# Side-chain replacements in a minibinder against the flavin reductase RutF

The target was RutF, an NADH-FMN oxidoreductase of the flavin reductase (DIM6/NTAB) family from Actinomycetes.

Target sequence: MSGLPDQHSDQHSRDHADQHADPDAAAAAFQSIAAGVAVASTRWRGVDHAITVTSYTWVSREPPVLLVCVHEDARFLDAVEEAGVWGLSLLPDSARAVANWLATPGRPARGQLDRVPHQAGPVTGVPLLDGCLATFECRTTAVHPAGDHAVVLGLVVGLGQSPTGPSTKPLVRFARSYHALV

Starting binder sequence: GDYIQFFISEKSADEFINLVETKIGLKVVKREDKDGESELIFEIINEDRTFEELNKVLAQFPDLGLDV

Predicted starting complex, target first:
């Protein structure tokens, strides 16, 4: 006796997985997420790749796992998938030019770090930025598509501490603006 | 050429462009204003190798930001 659709039935039967908030409204609301500014990095076939990110976090303590989210169209995603290893450098509040430089669309495929002091990570060889609060070297364990980004999971296989120590303040992004902790 | 993008409040954009062009030697090549904010793109034309002086200018603008 399957019958007649009605308006009440249509609302009740909606699949919430198919519906979402307006993307522009969501993007505006995402600006309320205070985030530390970091640089994700990798090295593939002798070329260093880096990108400024705010979508990253620790995931697990045992084993130590991080993630970073990378736009599906970013050249960095292709490079990190090919390399299978990556770095994460947590920027100090003094590194604003580097943050903007490595966030600029259309930046060149080579020489991205020529103006950016860095060292090769001892475990993976990925470029790690000098003067950061902390640096991590990761081995990719999974890459998951998530809308217009991919979530790149990594097992932490290397750790570094900046000589500037705990007195160095993080660079924070909130409401599209840079902030330093006081 | 190499390019660097900034976002800053529209009210600060003229002063920011002037300081970056005169003290650092970058050249603004694009400005787009929308909803009280300016997107600025500068060409890096003959700069130091590490952004040290640029960072000193950037620190003077609390409304400077990032679209990441």
């Amino acid at each position: 006796m399957s019958g007649l659709p009605d308006q009440h039935s249509d609302q009740h039967s909606r699949d919430h997985a198919d519906q979402h908030a307006d993307p522009d409204a969501a993007a505006a609301a995402f600006q309320s997420i205070a985030a530390g500014v970091a640089v994700a990095s990798t090295r593939w076939r002798g070329v260093d790749h880096a990108i400024t990110v705010t979508s990253y976090t620790w995931v697990s303590r045992e084993p130590p796992v991080l993630l970073v989210c990378v736009h599906e169209d970013a050249r960095f995603l292709d490079a990190v998938e090919e390399a299978g290893v990556w770095g994460l450098s947590l920027l100090p509040d003094s590194a604003r030019a580097v943050a903007n430089w490595l966030a600029t669309p259309g930046r060149p495929a080579r020489g991205q770090l020529d103006r950016v002091p860095h060292q090769a990570g001892p475990v993976t060889g990925v470029p790690l930025l000098d003067g950061c609060l902390a640096t991590f070297e990761c081995r990719t364990t999974a890459v998951h598509p998530a809308g217009d980004h991919a979530v790149v999971l990594g097992l932490v296989v290397g750790l570094g501490q900046s000589p500037t120590g705990p007195s160095t303040k993080p660079l924070v992004r909130f409401a599209r603006s840079y902030h330093a902790l006081v | 050429g190499d390019y660097i993008q900034f976002f800053i409040s529209e009210k600060s954009a003229d002063e920011f462009i002037n300081l970056v062009e005169t003290k650092i030697g970058l050249k603004v090549v694009k400005r787009e204003d929308k909803d009280g904010e300016s997107e600025l793109i500068f060409e890096i034309i003959n700069e130091d190798r590490t952004f040290e002086e640029l960072n000193k200018v950037l620190a003077q603008f609390p409304d400077l930001g990032l679209d990441v």

All structures and binding effects were computational predictions, not measurements.

## 1. Y3M/F7D

In the binder's first strand, Tyr3 grazed target Trp101 and Thr104, and Phe7 grazed target Arg176. The variant scored below the starting design, which remained the incumbent. Met3 and Asp7 made only marginal contact, and binder Val68 lost its packing against target Thr52 and Val53. The aromatic rings may have supported the binder's own fold.

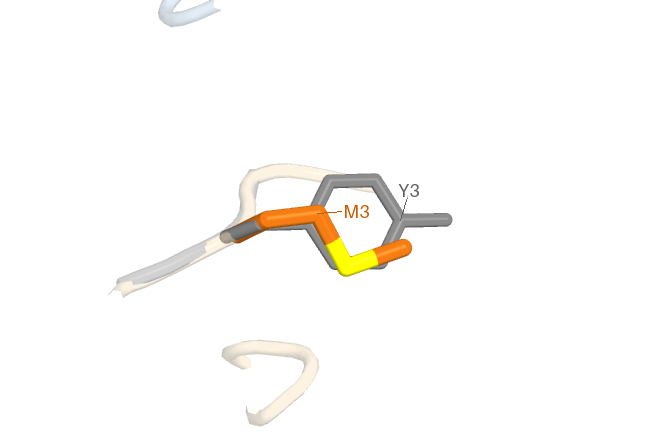
Y3M, with the old side chain gray and the new one orange; target residues, otherwise blue, are too distant to appear. Only one of the repeated predictions is pictured each time, with dashes for its possible hydrogen bonds; a bond that most other predictions lack is treated as absent in the text.

## 2. D2Q/I4N

Binder Asp2 lay against target Trp101 and formed a salt bridge with Arg115, while binder Ile4 packed against target Asn100 and Trp101. Predicted affinity fell steeply, and the variant could not be placed reliably. Losing a charge pair and a nonpolar contact together was a plausible cause.

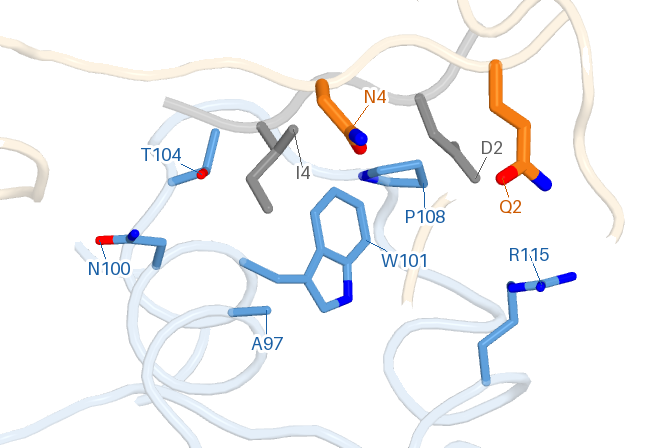
D2Q/I4N beside target Asn100, Trp101, Pro108 and Arg115.

## 3. G65A/V68I

In the binder's C-terminal loop, the Gly65 backbone hydrogen-bonded to target Asn100. Val68 touched target Thr52 and Val53, with its backbone bonded to Arg173. Predicted binding was improved, and this variant became the incumbent.

Ala65 now rested against target Arg176, and Ile68 covered target Thr52, Val53, Thr54 and Ala103. Binder Leu66 shifted from target Asn100 to Thr52. Each replacement added one carbon, and the wider packing apparently outweighed the lost hydrogen bonds, though neither replacement could be credited alone.

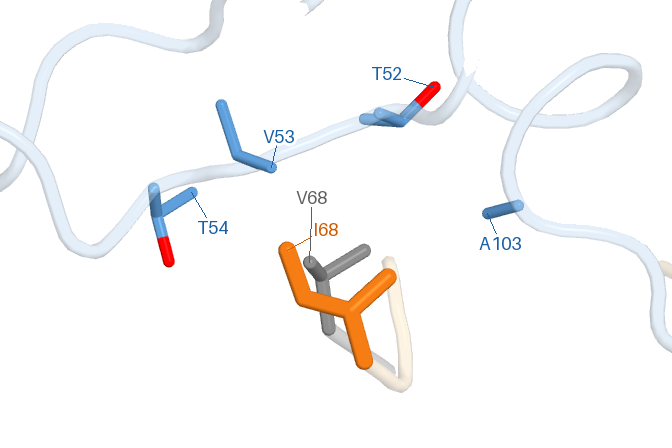
V68I with target Thr52, Val53, Thr54 and Ala103.

## 4. F6Y/I44M

Binder Phe6, in the first strand, contacted target Asn100, and loop residue Ile44 sat against target Trp101 and Arg115. The variant scored far below the incumbent and gave no dependable binding geometry. The added hydroxyl or the longer, more flexible methionine may have fitted poorly.

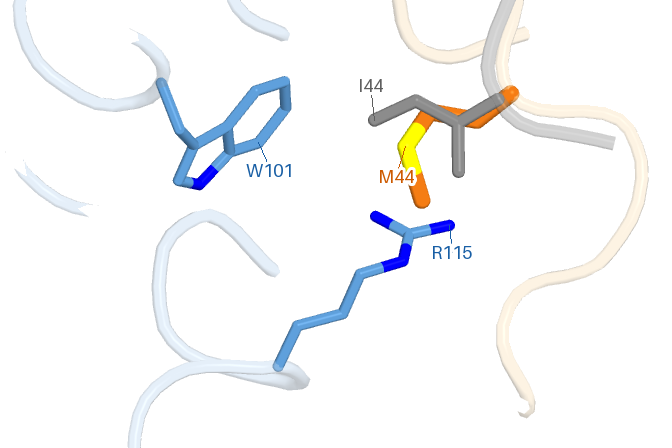
I44M overlaid on the incumbent's pose, near target Trp101 and Arg115.

## 5. I44V/L64G

Binder Ile44 touched target Trp101 and Arg115, while Leu64 met target Tyr178 through both packing and a backbone hydrogen bond. Predicted affinity decreased sharply, leaving the pose uncertain. Both replacements removed nonpolar surface, and glycine probably also loosened the binder's C-terminal loop.

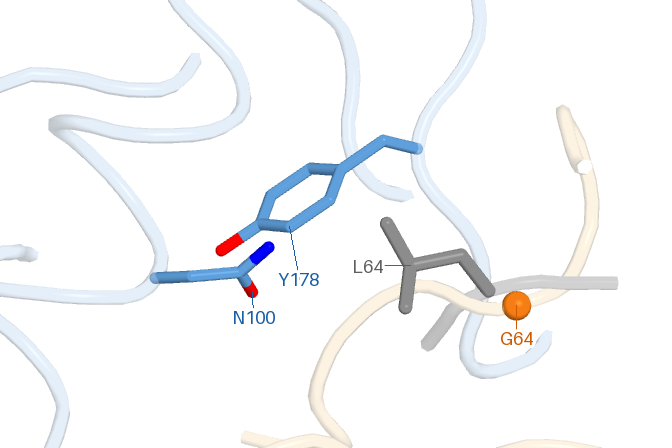
L64G next to target Asn100 and Tyr178.

## 6. I4E/I68V

Binder Ile4 lay against target Asn100 and Trp101, and Ile68 against target Thr52, Val53, Thr54 and Ala103. Predicted binding was greatly reduced.

Glu4 hydrogen-bonded to target Asn100 and the Trp101 backbone while still packing against Trp101. Val68 reached only target Thr52 and Thr54. Binder Asp2 also lost target Trp101 and Arg115, and binder Gln5 stopped packing against target Thr104. The smaller terminal side chain may have been costly, but its effect was entangled with that of Glu4.

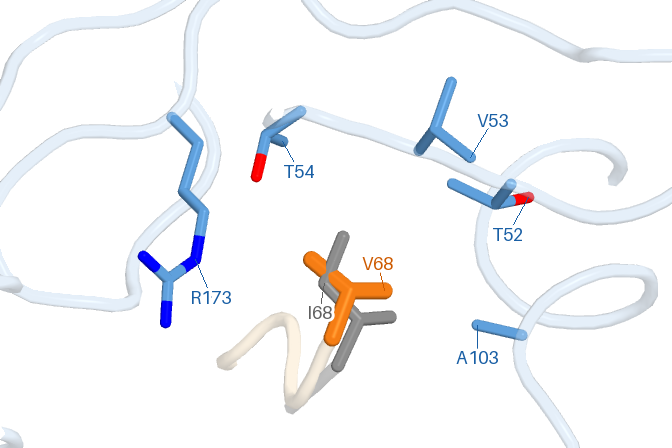
I68V among target Thr52, Val53, Thr54, Ala103 and Arg173.

## 7. D35N/R49W

Of these binder loop residues, Asp35 had no persistent target contact and Arg49 only brushed target Asp114 and Arg115. Predicted binding was essentially unchanged, so the incumbent stayed.

Asn35 remained uninvolved, while Trp49 packed against target Arg115 and bonded to it through the backbone. Binder Asp2 and Ile44 both lost their contacts with that arginine, so gains and losses may have cancelled.

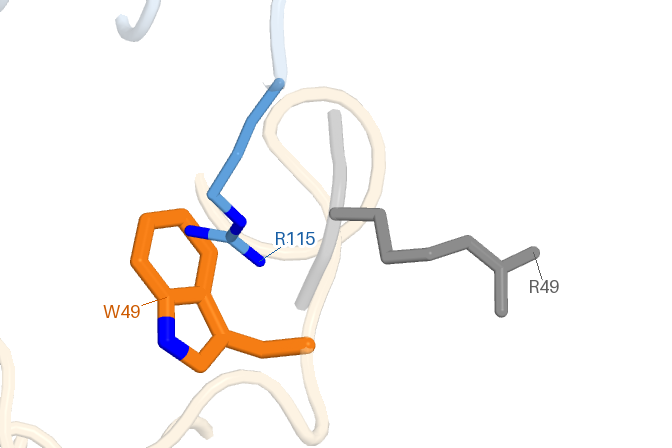
R49W at target Arg115, with the earlier binder overlaid on the new pose.

## 8. F6S/R49E

Binder Phe6 packed against target Asn100, and Arg49 lay at the fringe of target Asp114 and Arg115. This pair scored far below the incumbent.

Neither new residue held a steady contact, despite the glutamate's charge being complementary to target Arg115. Binder Gln5 lost its backbone bond to target Asn100, and binder Ile44 left target Trp101. Removing the phenyl ring may have unsettled the first strand.

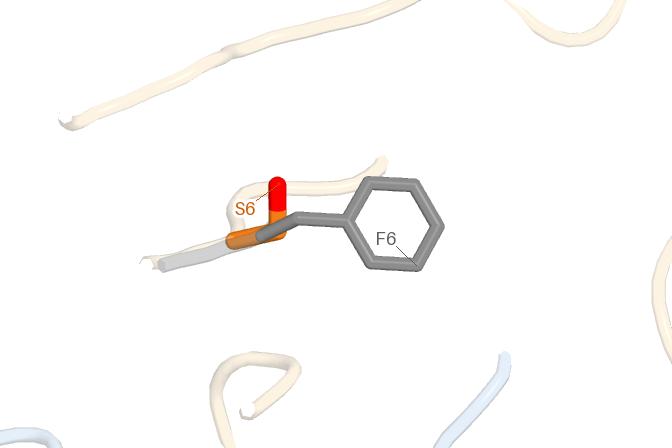
F6S, with the earlier binder overlaid on the new pose and no target residue near enough to draw.

## 9. D67V/I68L

Binder Asp67 packed and formed a salt bridge with target Arg176, and Ile68 covered target Thr52 to Thr54 and Ala103. There was a large fall in predicted affinity, and no trustworthy pose emerged. Valine could not supply the charge pair, and leucine's different branching may have suited the terminal patch less well.

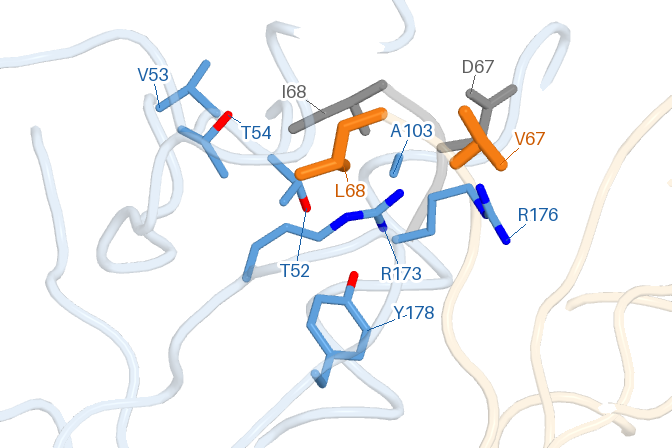
D67V/I68L with target Thr52, Thr54, Ala103, Arg173 and Arg176.

## 10. I44D/P62L

Binder Ile44 contacted target Trp101 and Arg115, whereas Pro62 only skimmed target Ser177 and Tyr178. Predicted binding was strongly reduced, and the binder's placement was unresolved. Aspartate may have been a poor partner for the tryptophan ring even with an arginine nearby, or the loop may have needed proline's rigidity.

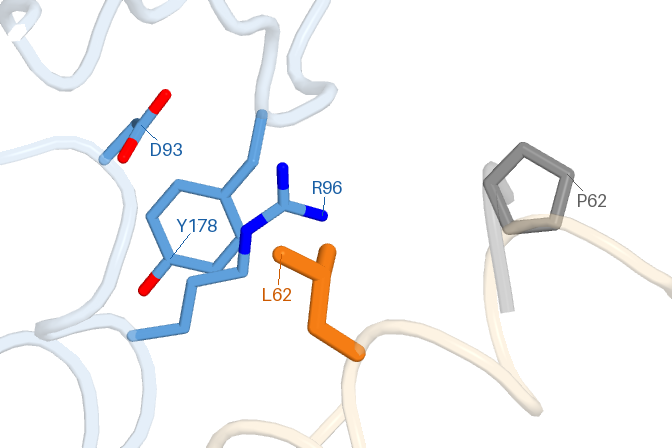
P62L overlaid on the incumbent's pose, with target Asp93, Arg96 and Tyr178.

## 11. Y3T/N55L

Binder Tyr3 made glancing contact with target Trp101 and Thr104. Asn55, in the binder's second helix, hydrogen-bonded to the backbone of target Ser94, Arg96 and Ala97. The variant scored far below the incumbent, without a reliable pose. Leucine's side chain cannot form such bonds, which likely mattered at the start of the target helix, although Thr3 may have contributed.

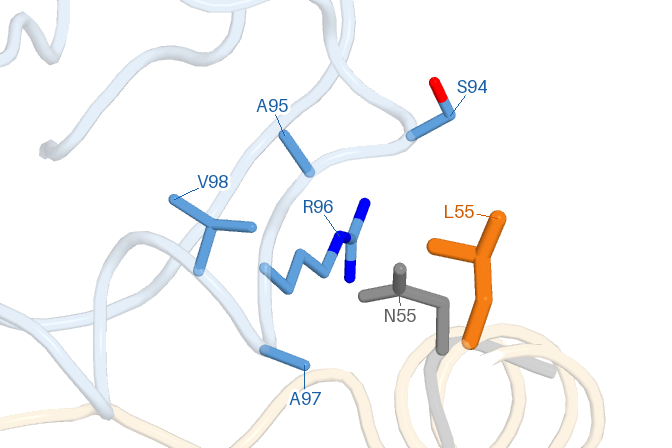
N55L overlaid on the incumbent's pose, beside target Ser94 through Val98.

## 12. L58F/L64E

Binder Leu58, in the second helix, rested on target Arg96 and Ala97, and Leu64 packed and paired backbones with target Tyr178. Predicted affinity decreased markedly.

Phe58 kept the same partners, but Glu64 hardly reached target Asn100 and Tyr178, and binder Leu66 lost target Thr52. The contacts suggested that placing a charge at the tyrosine contact was the more damaging change.

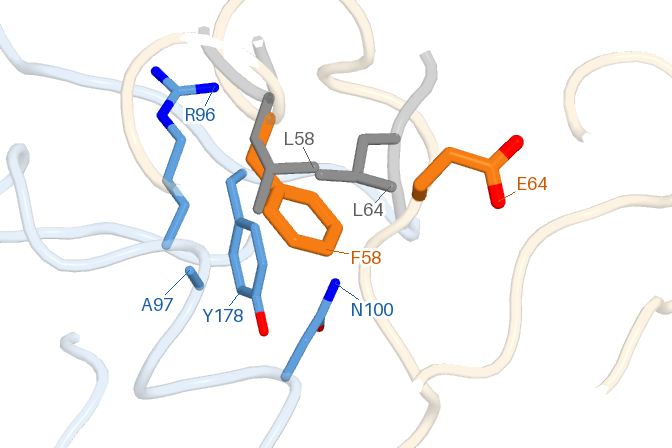
L58F/L64E with target Arg96, Ala97, Asn100 and Tyr178.

## 13. I4E/R49W

Binder Ile4 packed against target Asn100 and Trp101, and Arg49 lightly touched target Asp114 and Arg115. Predicted affinity rose, and both replacements joined G65A/V68I in the new incumbent.

Glu4 retained packing against target Trp101 and added hydrogen bonds to its backbone and to Asn100. Trp49 packed against target Arg115 and bonded to it through the backbone, and binder Glu47 also reached that arginine. Binder Asp2 exchanged target Trp101 and Arg115 for Pro108.

An indole plausibly suited target Arg115 better than another positive charge did. However, R49W had been neutral alongside D35N, so the gain may have come from Glu4 or required both replacements. The result also pointed toward I68V as the liability in variant 6.

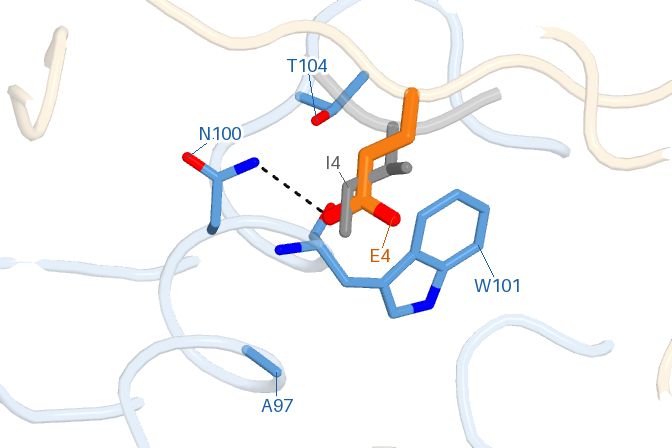
I4E beside target Ala97, Asn100, Trp101 and Thr104.

## 14. E4Q/E47K

Binder Glu4 hydrogen-bonded to target Asn100 and the Trp101 backbone, and loop residue Glu47 leaned on target Arg115. The variant scored below the new incumbent.

Gln4 kept the packing against target Trp101 but neither hydrogen bond. Lys47 touched target Arg115 and gained a backbone bond to it. The lost bonds at position 4, or the meeting of two positive charges, could have explained the decline.

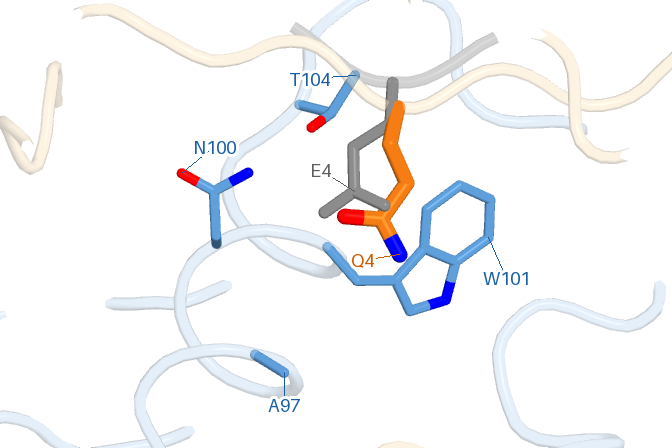
E4Q with target Ala97, Asn100, Trp101 and Thr104.

## 15. E4D/N55R

Binder Glu4 bonded to target Asn100 and Trp101, and Asn55 to the backbone of target Ser94 and Arg96. Predicted affinity fell a long way, and no convincing complex was obtained. Aspartate may have been too short to reach the glutamate's partners, and arginine too bulky to sit against the target backbone.

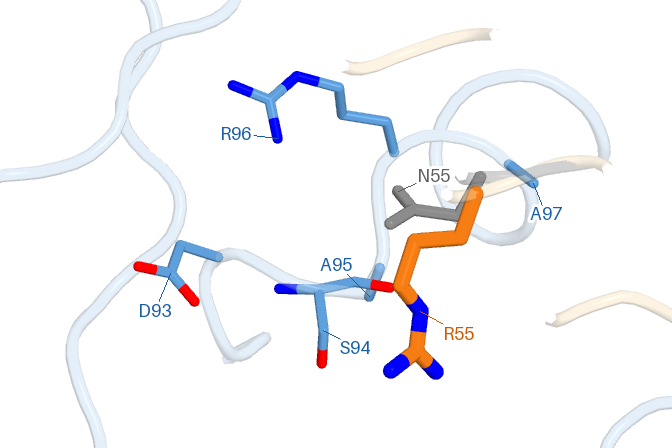
N55R overlaid on the incumbent's pose, near target Asp93 through Ala97.

## 16. L64H/L66Y

Binder Leu64 touched target Tyr178. Leu66 nestled among target Val37, Thr52, Arg173 and Tyr178, with backbone bonds to Arg173 and Arg176. Predicted binding was much reduced.

His64 traded the packing for a backbone bond to target Ser177. Tyr66 kept its backbone bonds but packed only against target Asn100 and Tyr178, suggesting that the ring did not fit the leucine's niche. Backbone bonding was apparently insufficient for this loop.

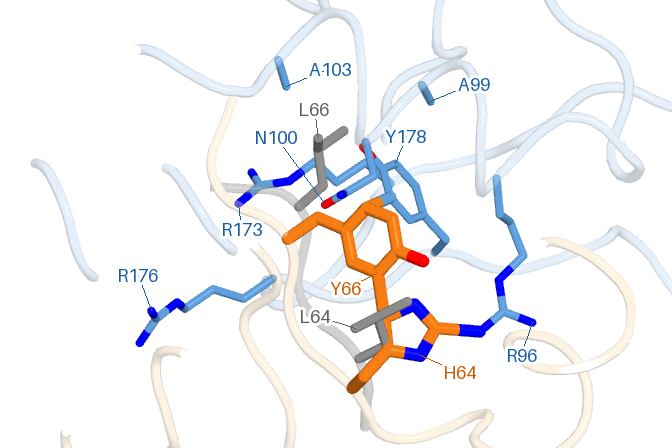
L64H/L66Y among target Asn100, Arg173, Arg176 and Tyr178.

## 17. F51L/D67N

Binder Phe51, in the second helix, contacted target Ala97, Val98, Trp101, Arg115 and Val116, and Asp67 formed a salt bridge with target Arg176. The variant scored about level with the incumbent and was not carried forward.

Leu51 retained only target Val116, while Asn67 hydrogen-bonded to target Arg176. Binder Leu64 regained its backbone bond with target Tyr178, and Ile68 swapped target Arg173 for Ala103. These shifts may have compensated, but did not fully explain why losing so much packing was tolerated.

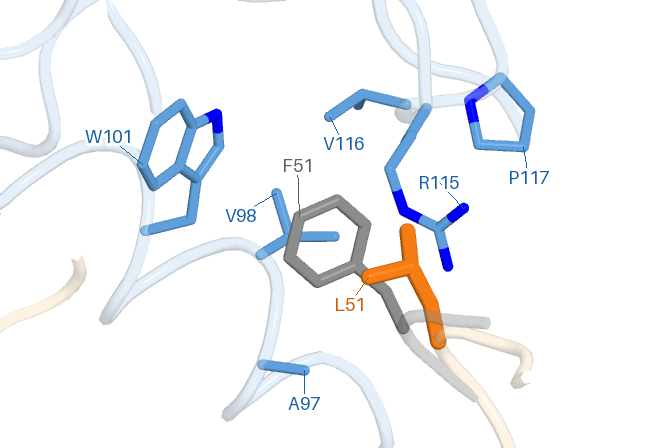
F51L with target Ala97, Val98, Trp101, Arg115 and Val116.

## 18. D63N/D67S

In the binder's C-terminal loop, Asp63 grazed target Ser177 and Asp67 paired with target Arg176. Predicted affinity decreased. Asn63 stayed peripheral, and Ser67 scarcely reached the arginine. Given that asparagine had been tolerated in variant 17, serine was perhaps too short to maintain a useful polar contact.

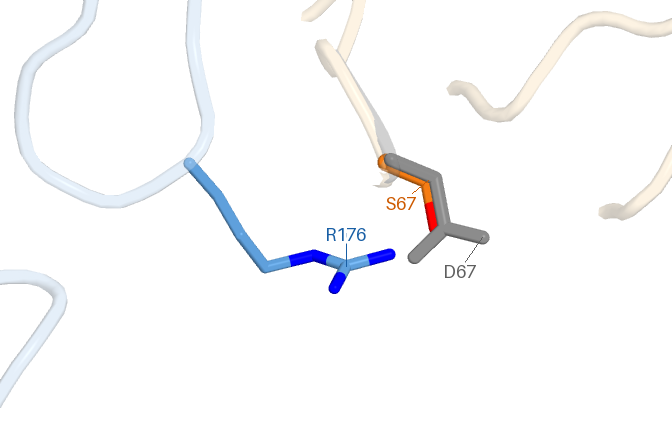
D67S beside target Arg176.

## The final design and what the predictions favored

The best design was variant 13, which carried I4E/R49W/G65A/V68I and scored far above the start, with a confidently modelled interface.

Final binder sequence: GDYEQFFISEKSADEFINLVETKIGLKVVKREDKDGESELIFEIINEDWTFEELNKVLAQFPDLALDI

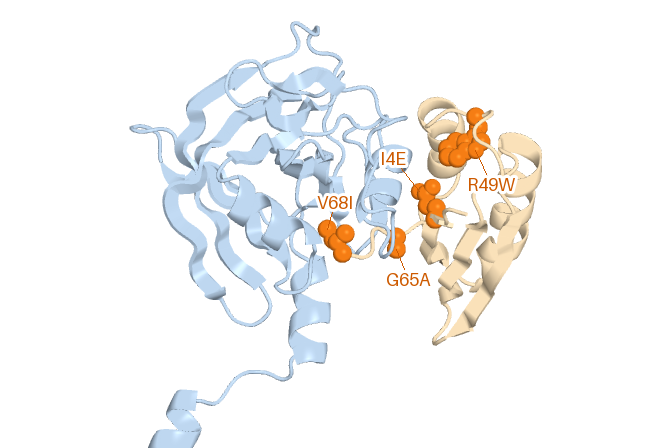
The final complex, with the target pale blue, the binder pale orange and side chains that differ from the start as orange spheres.

Because replacements came in pairs, the preferences at individual positions remained inferences. Along the target helix from Arg96 to Trp101, the predictions favored nonpolar packing combined with well-placed hydrogen bonds. Binder Phe6, Ile44, Leu54 and Leu58 supplied packing, Glu4 and the Gln5 backbone bonded to target Asn100, and the compact amide of binder Asn55 met the backbone at the helix's start. Binder position 51 accepted phenylalanine or, alongside Asn67, leucine. Against target Arg115, binder Trp49 was favored in combination with Glu4.

On the target patch comprising Thr52 to Thr54, Arg173, Arg176 and Tyr178, the predictions favored a largely aliphatic binder tail of Leu64, Ala65, Leu66 and Ile68, with aspartate or asparagine at position 67 to engage target Arg176.

The predictions disfavored variants that removed the binder's first-strand aromatics, replaced Ile44 or Asn55, or put glutamine, aspartate or asparagine at position 4. In the tail, they argued against glycine or polar residues at 64, tyrosine at 66, serine or valine at 67, and valine or leucine at 68.